A nanobody against a DUF3081 protein, one substitution at a time

The surface this nanobody covers is made of a helical face, several strand residues and the loops beside them. It offers leucines and aromatic rings interspersed with polar and charged groups, and it belongs to a DUF3081 domain-containing protein from Alteromonadales.

The target sequence, which may be one domain of the protein: MKNNLDVKRSLLIFNQIISHGERNNGRSVFNGMSAWYDFDGYTCYLAFNEVTLTLLFHGKYLIDSPSAESLAAFEKKLSQFN

The starting nanobody (VHH), 118 residues long: QVQLQESGGGLVQAGGSLRLSCTTSGFTSSILIISWFRQAPGEEREFVGRIFVSISDPRYADSVKGRFTISRDNAKNTFYLQMNSLKTEDTAVYYCAALSILDFSLYWGQGTQVTVSS

Co-folded model of the target and the binder:
Amino acid sequence: MKNNLDVKRSLLIFNQIISHGERNNGRSVFNGMSAWYDFDGYTCYLAFNEVTLTLLFHGKYLIDSPSAESLAAFEKKLSQFN
Amino acid sequence: QVQLQESGGGLVQAGGSLRLSCTTSGFTSSILIISWFRQAPGEEREFVGRIFVSISDPRYADSVKGRFTISRDNAKNTFYLQMNSLKTEDTAVYYCAALSILDFSLYWGQGTQVTVSS
């Protein structure tokens, strides 16, 4: 399905950011994206610009975006993340 | 799939120490987080602590903070729960759990009994 979030890829990107990123105030930054997590680590967050992706158990997620344009930029950043 | 086996449980006097082991096998490169939980009779399973496999950011429940430490061996196939200054309230079955990045699901060991006598 087009435009559906690839949760597995998002989790792999999350792990890359926390592993290689510069950590400041509990957030890691790598390749223009930020990542952080809650106390037990079972809720994971990715952010790019004004968009925040929340990753939850069993492949569930929430996206907080102020606009369709911001969401499209977020999705493009995920697809091009190296 | 990830498989986990705890060991090292036993009987120990209050004030003593014990080290539990969690041996992992299967798709171990997929493990994002190793957690420890415990369950006393008639109670719900309680979070003890967790580490990320890839970074040093351990977290512990307030009830064990300063007394328990999670670590891993050089080969990264075994994780430990070092328990110091044990109290009778620490008596429980202890479980390790792995959060897999491939399906974002928890995998559990079978548990090991820790009994702290006064």

All structures and outcomes here are computed predictions rather than measurements, and real binding may differ. Residues are numbered sequentially along each chain, with no antibody numbering scheme. Each design makes one substitution in the incumbent, meaning the best design so far, and is compared with it.

The first design makes R59K in CDR2, the second of the binder's three recognition loops, where Arg59 rests against the target's Phe39. The substitution is predicted to diminish binding, and the starting design remains the incumbent. Lysine cannot be placed with confidence. Since the positive charge is retained, the difference may lie in arginine's flat guanidinium group, which can lie against an aromatic ring.

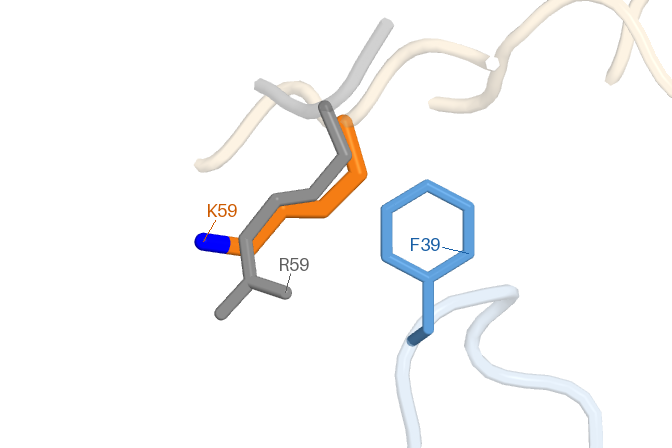
R59K beside the target's Phe39, with the old side chain in gray, the new one in orange and the target in blue. In every panel, a dashed line is a polar contact in that particular model; only those that persist from model to model count as bonds in the text.

In CDR3, D103Y replaces the binder's Asp103, which has no consistent contact with the target at this stage. The modelled interface deteriorates, so aspartate stays. No reliable position emerges for the tyrosine, and the contacts do not explain the loss.

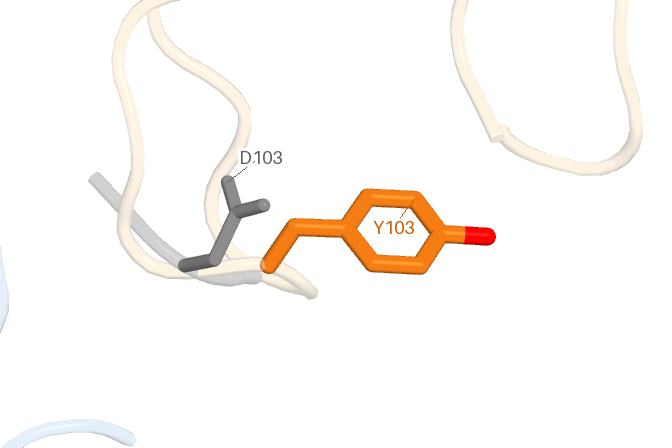
D103Y, with no target residue near enough to be drawn.

The binder's Asp57, in CDR2, lies against the target's Tyr37 and hydrogen-bonds to it. D57E lengthens the side chain by a methylene group. This is predicted to diminish binding and is not kept. The glutamate's placement is uncertain, but hydrogen bonds depend on distance and angle, and the shorter acid plausibly meets the tyrosine better.

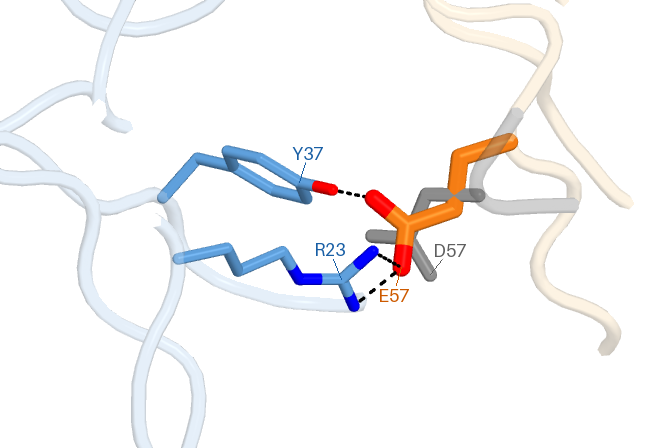
D57E with the target's Arg23 and Tyr37.

Next comes I101M in CDR3, where the binder's Ile101 sits against Leu11, Leu12 and Asn15 of the target helix. The modelled interface improves, and this design becomes the incumbent. Methionine touches the same residues, while the binder's Ser105 gains a hydrogen bond to the target's His58. A flexible, unbranched hydrophobic chain may fit the helix in a way that lets the rest of CDR3 settle.

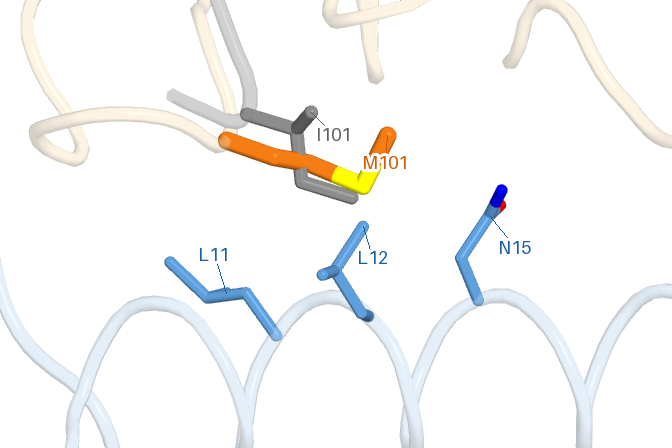
I101M with the target's Leu11, Leu12 and Asn15.

I33L exchanges isomers in CDR1, where the binder's Ile33 meets the target loop at Gly41 and Tyr42. The substitution is predicted to boost binding and joins I101M in the incumbent. Leucine keeps both partners. Elsewhere, the binder's framework residue Phe37 now reaches the target's Tyr42, and the binder's Arg50 gives up its hydrogen bond to the backbone of the target's Asp40. Better packing around Tyr42 may outweigh that loss.

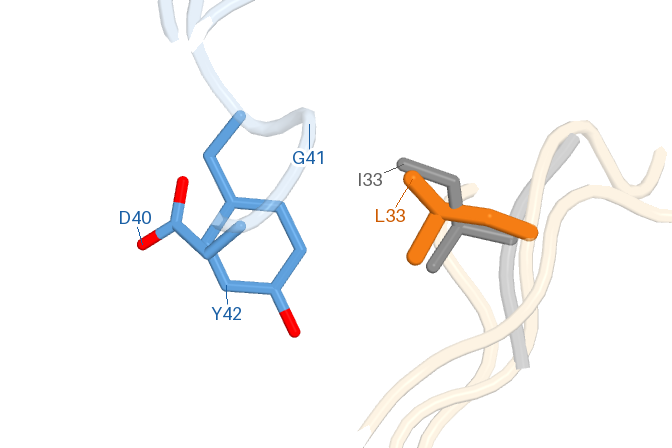
I33L with the target's Asp40, Gly41 and Tyr42.

The binder's Leu102, in CDR3, leans on the target's Lys8, and L102E puts a negative charge there. Predicted binding is essentially unchanged, so the incumbent stands. Glutamate keeps the contact and adds a salt bridge to Lys8, and the binder's Phe52 picks up the target's Gly41. A salt bridge need not be a net gain, since both charges must shed some water to form it, and that cost may cancel the benefit here.

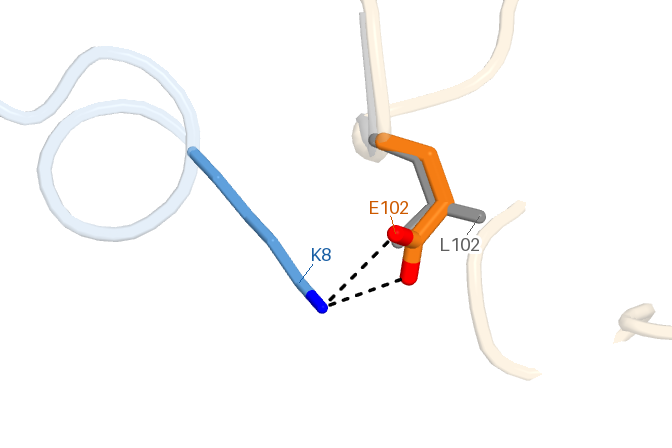
L102E with the target's Lys8.

F52V puts valine in place of the binder's Phe52, a CDR2 ring that contacts the target's Ile18 and Tyr37. The modelled interface deteriorates sharply, and phenylalanine is retained. There is no dependable placement for the valine. The ring spans a helix residue and a strand residue, and valine is probably too small to do the same.

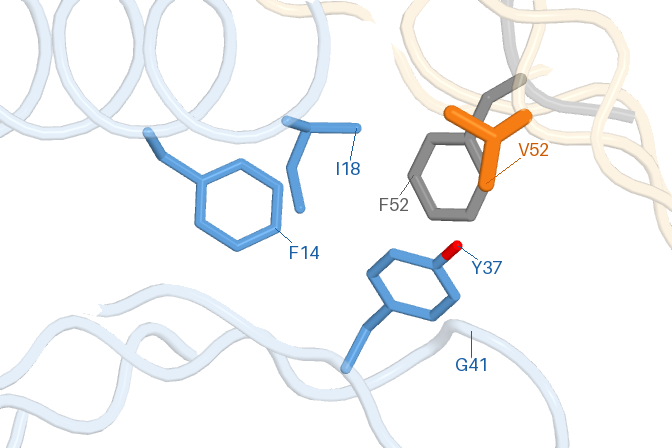
F52V with the target's Phe14, Ile18, Tyr37 and Gly41.

In CDR1, the binder's Leu32 nestles against the target's Phe14 and Asn15, and L32Q gives this position an amide. The design is predicted to diminish binding greatly and is set aside. Glutamine only grazes the target's Leu11, Phe14, Asn15 and Cys44. The binder's Arg50 regains its bond to the target's Asp40 backbone, but the binder's Ser54 loses its hydrogen bond to Asn15, and its Met101 and Phe104 part from the target's Leu11 and Tyr42, respectively. Leucine's hydrophobic packing seems to help seat the neighbouring loops as well.

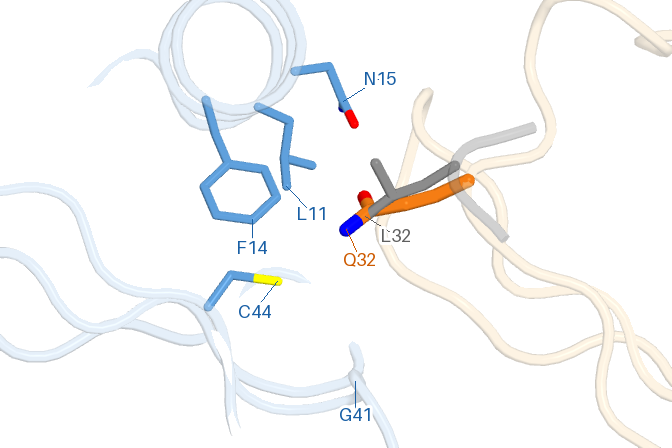
L32Q with the target's Leu11, Phe14, Asn15, Gly41 and Cys44.

L33V returns to the binder's Leu33, which touches the target's Gly41 and Tyr42. The modelled interface holds about level, and leucine stays. Valine keeps Tyr42 but no longer reaches Gly41, which the binder's Phe52 now contacts, perhaps in compensation. Valine branches at its beta carbon just as isoleucine does, so branching alone cannot explain leucine's earlier advantage.

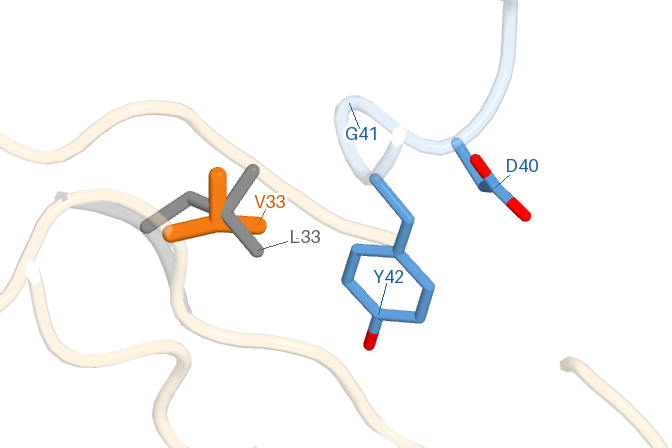
L33V with the target's Asp40, Gly41 and Tyr42.

M101F brings an aromatic ring to the place where the binder's Met101 meets the target's Leu11, Leu12 and Asn15. A large deterioration of the modelled interface follows, leaving the incumbent in place. Phenylalanine touches both leucines but loses Asn15, and a backbone hydrogen bond between the binder's Asp103 and the target's Gly59 disappears. Hydrophobicity appears insufficient here, and the rigid ring may push CDR3 out of position.

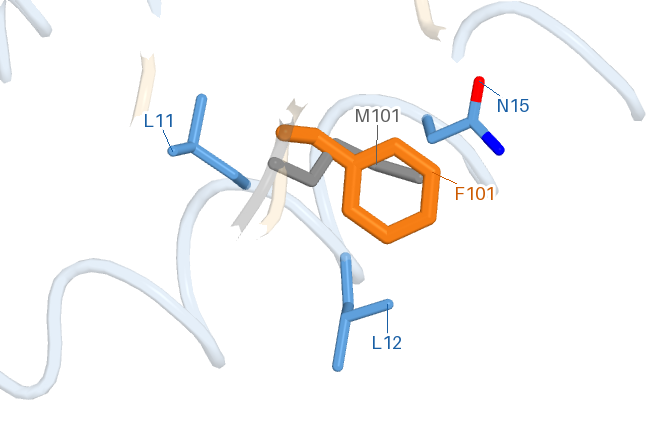
M101F with the target's Leu11, Leu12 and Asn15.

The binder's Ile55, in CDR2, lies against the target's Ile18 and Tyr37. I55T makes the side chain smaller and gives it a hydroxyl. This is predicted to diminish binding substantially and is not carried forward. Threonine retains only Ile18. The binder's Asp57 also stops resting against Tyr37, although its Phe52 gains the target's Gly41. Either reduced size or added polarity could be responsible, and this design alone cannot separate them.

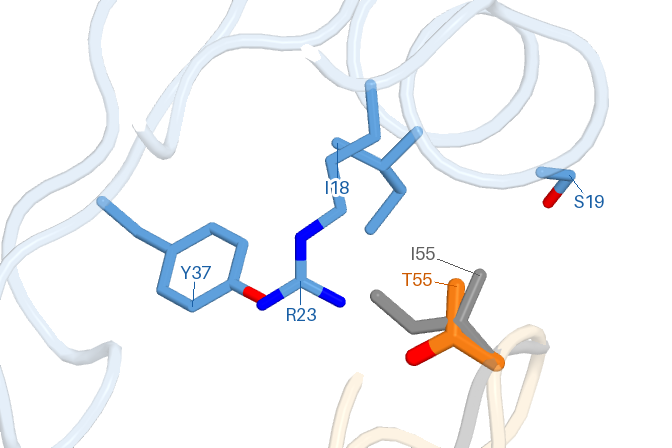
I55T with the target's Ile18, Ser19, Arg23 and Tyr37.

Next door, S54R replaces the binder's Ser54, which hydrogen-bonds to Asn15 and Ser19 on the target helix. The modelled interface deteriorates severely, so serine remains. Arginine makes only glancing contact with those residues and keeps neither bond. The loop probably lies close enough to the helix for a short hydroxyl to reach, leaving a long charged chain poorly accommodated.

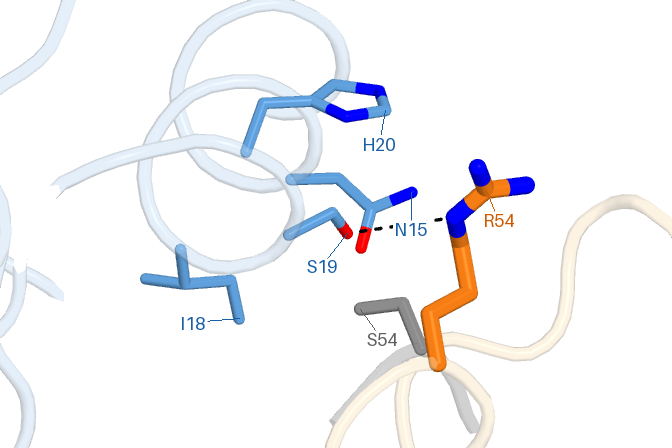
S54R with the target's Asn15, Ile18, Ser19 and His20.

L102T places a small polar residue where the binder's Leu102 meets the target's Lys8. Binding is predicted to stay much the same, and the incumbent is unchanged. Threonine scarcely reaches the lysine. Taken with the glutamate design, this suggests that the side-chain contact with Lys8 contributes little.

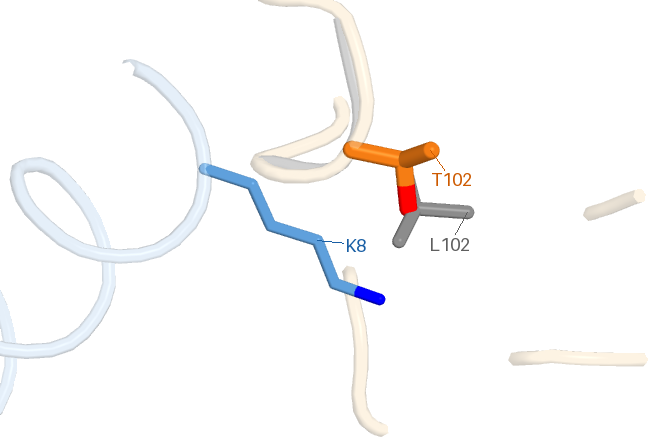
L102T with the target's Lys8.

I55V trims a carbon from the binder's Ile55, the neighbour of the target's Ile18 and Tyr37. The modelled interface is about as good as before, and isoleucine stays. Valine touches only Ile18, and the binder's Ser54 loses its hydrogen bond to the target's Ser19. Valine and threonine are similar in shape and both give up Tyr37, yet only threonine is costly. Its polarity is therefore the likelier cause of the earlier loss.

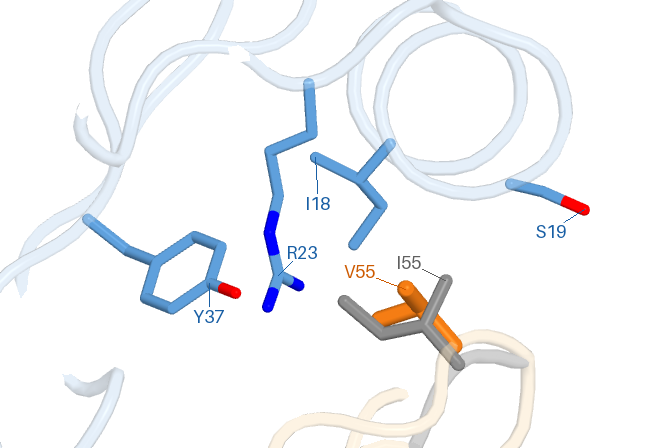
I55V with the target's Ile18, Ser19, Arg23 and Tyr37.

F104I changes the binder's Phe104, in CDR3, which contacts the target's Leu11, Tyr42, Cys44, Leu55, Leu56 and Phe57 and shares a backbone hydrogen bond with its His58. The substitution is predicted to diminish binding by a wide margin and is dropped. Isoleucine sits instead against the target's Val7, Lys8, Leu11 and Gly59. The binder's Leu102 leaves Lys8 and its Asp103 loses the backbone bond to Gly59, while its Phe52 gains the target's Gly41. The ring likely anchors CDR3 in a hydrophobic pocket that isoleucine cannot fill.

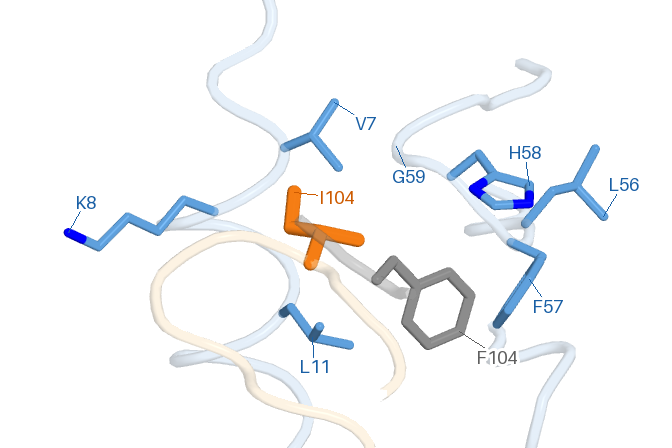
F104I with the target's Val7, Lys8, Leu11, Leu56, Phe57, His58 and Gly59.

M101N sets a short amide where the binder's Met101 lies along the target's Leu11, Leu12 and Asn15. The modelled interface deteriorates greatly, and methionine is kept. Asparagine's position cannot be assigned reliably, but a polar group is probably a poor partner for the leucines. Across the variants, this site seems to favor a side chain that is both hydrophobic and flexible.

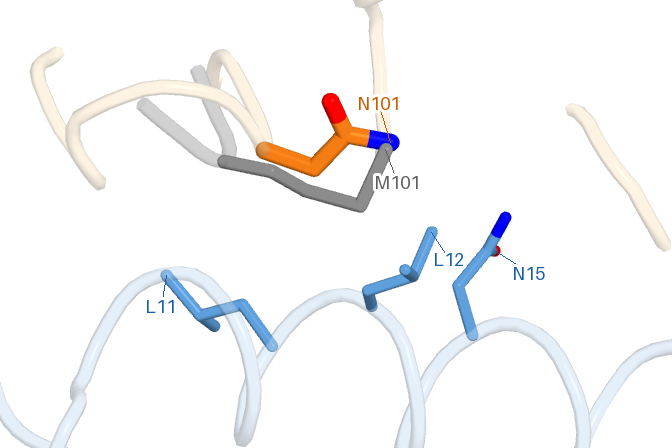
M101N with the target's Leu11, Leu12 and Asn15.

The best design overall carries I33L and I101M. Together they are predicted to boost binding greatly over the start, and the resulting interface is modelled with moderate confidence.

Its sequence: QVQLQESGGGLVQAGGSLRLSCTTSGFTSSILLISWFRQAPGEEREFVGRIFVSISDPRYADSVKGRFTISRDNAKNTFYLQMNSLKTEDTAVYYCAALSMLDFSLYWGQGTQVTVSS

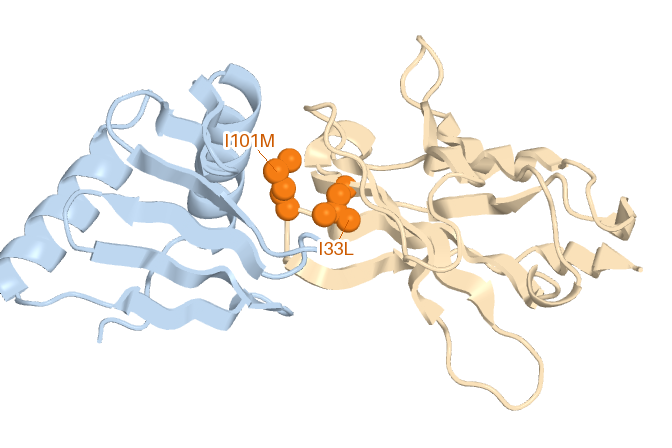
The whole final complex, with the target in pale blue, the binder in pale orange and the side chains changed by I33L and I101M as orange spheres.

Against this target, the predictions favor hydrophobic side chains of well-matched shape. Binder position 104 wants a phenylalanine between the target's Leu11 and its Leu55 to Phe57 stretch, and position 52 another across the target's Ile18 and Tyr37. Along the helix, leucine is preferred at binder position 32 and methionine at 101. Leucine or valine suits position 33, beside the target's Tyr42, and isoleucine or valine suits position 55.

Among the binder's polar residues, the predictions favor keeping Ser54 and Asp57 as short hydrogen-bonding partners, Arg59 against the target's Phe39, and Asp103 over tyrosine. Binder position 102 is tolerant, with no evident reward for a salt bridge. The changes to avoid, as modelled, are polar groups at 32, 55 or 101, a rigid ring at 101, smaller aliphatic residues at 52 or 104, and a long charged chain at 54. Even substitutions that preserve charge, at 57 and 59, are expected to cost binding.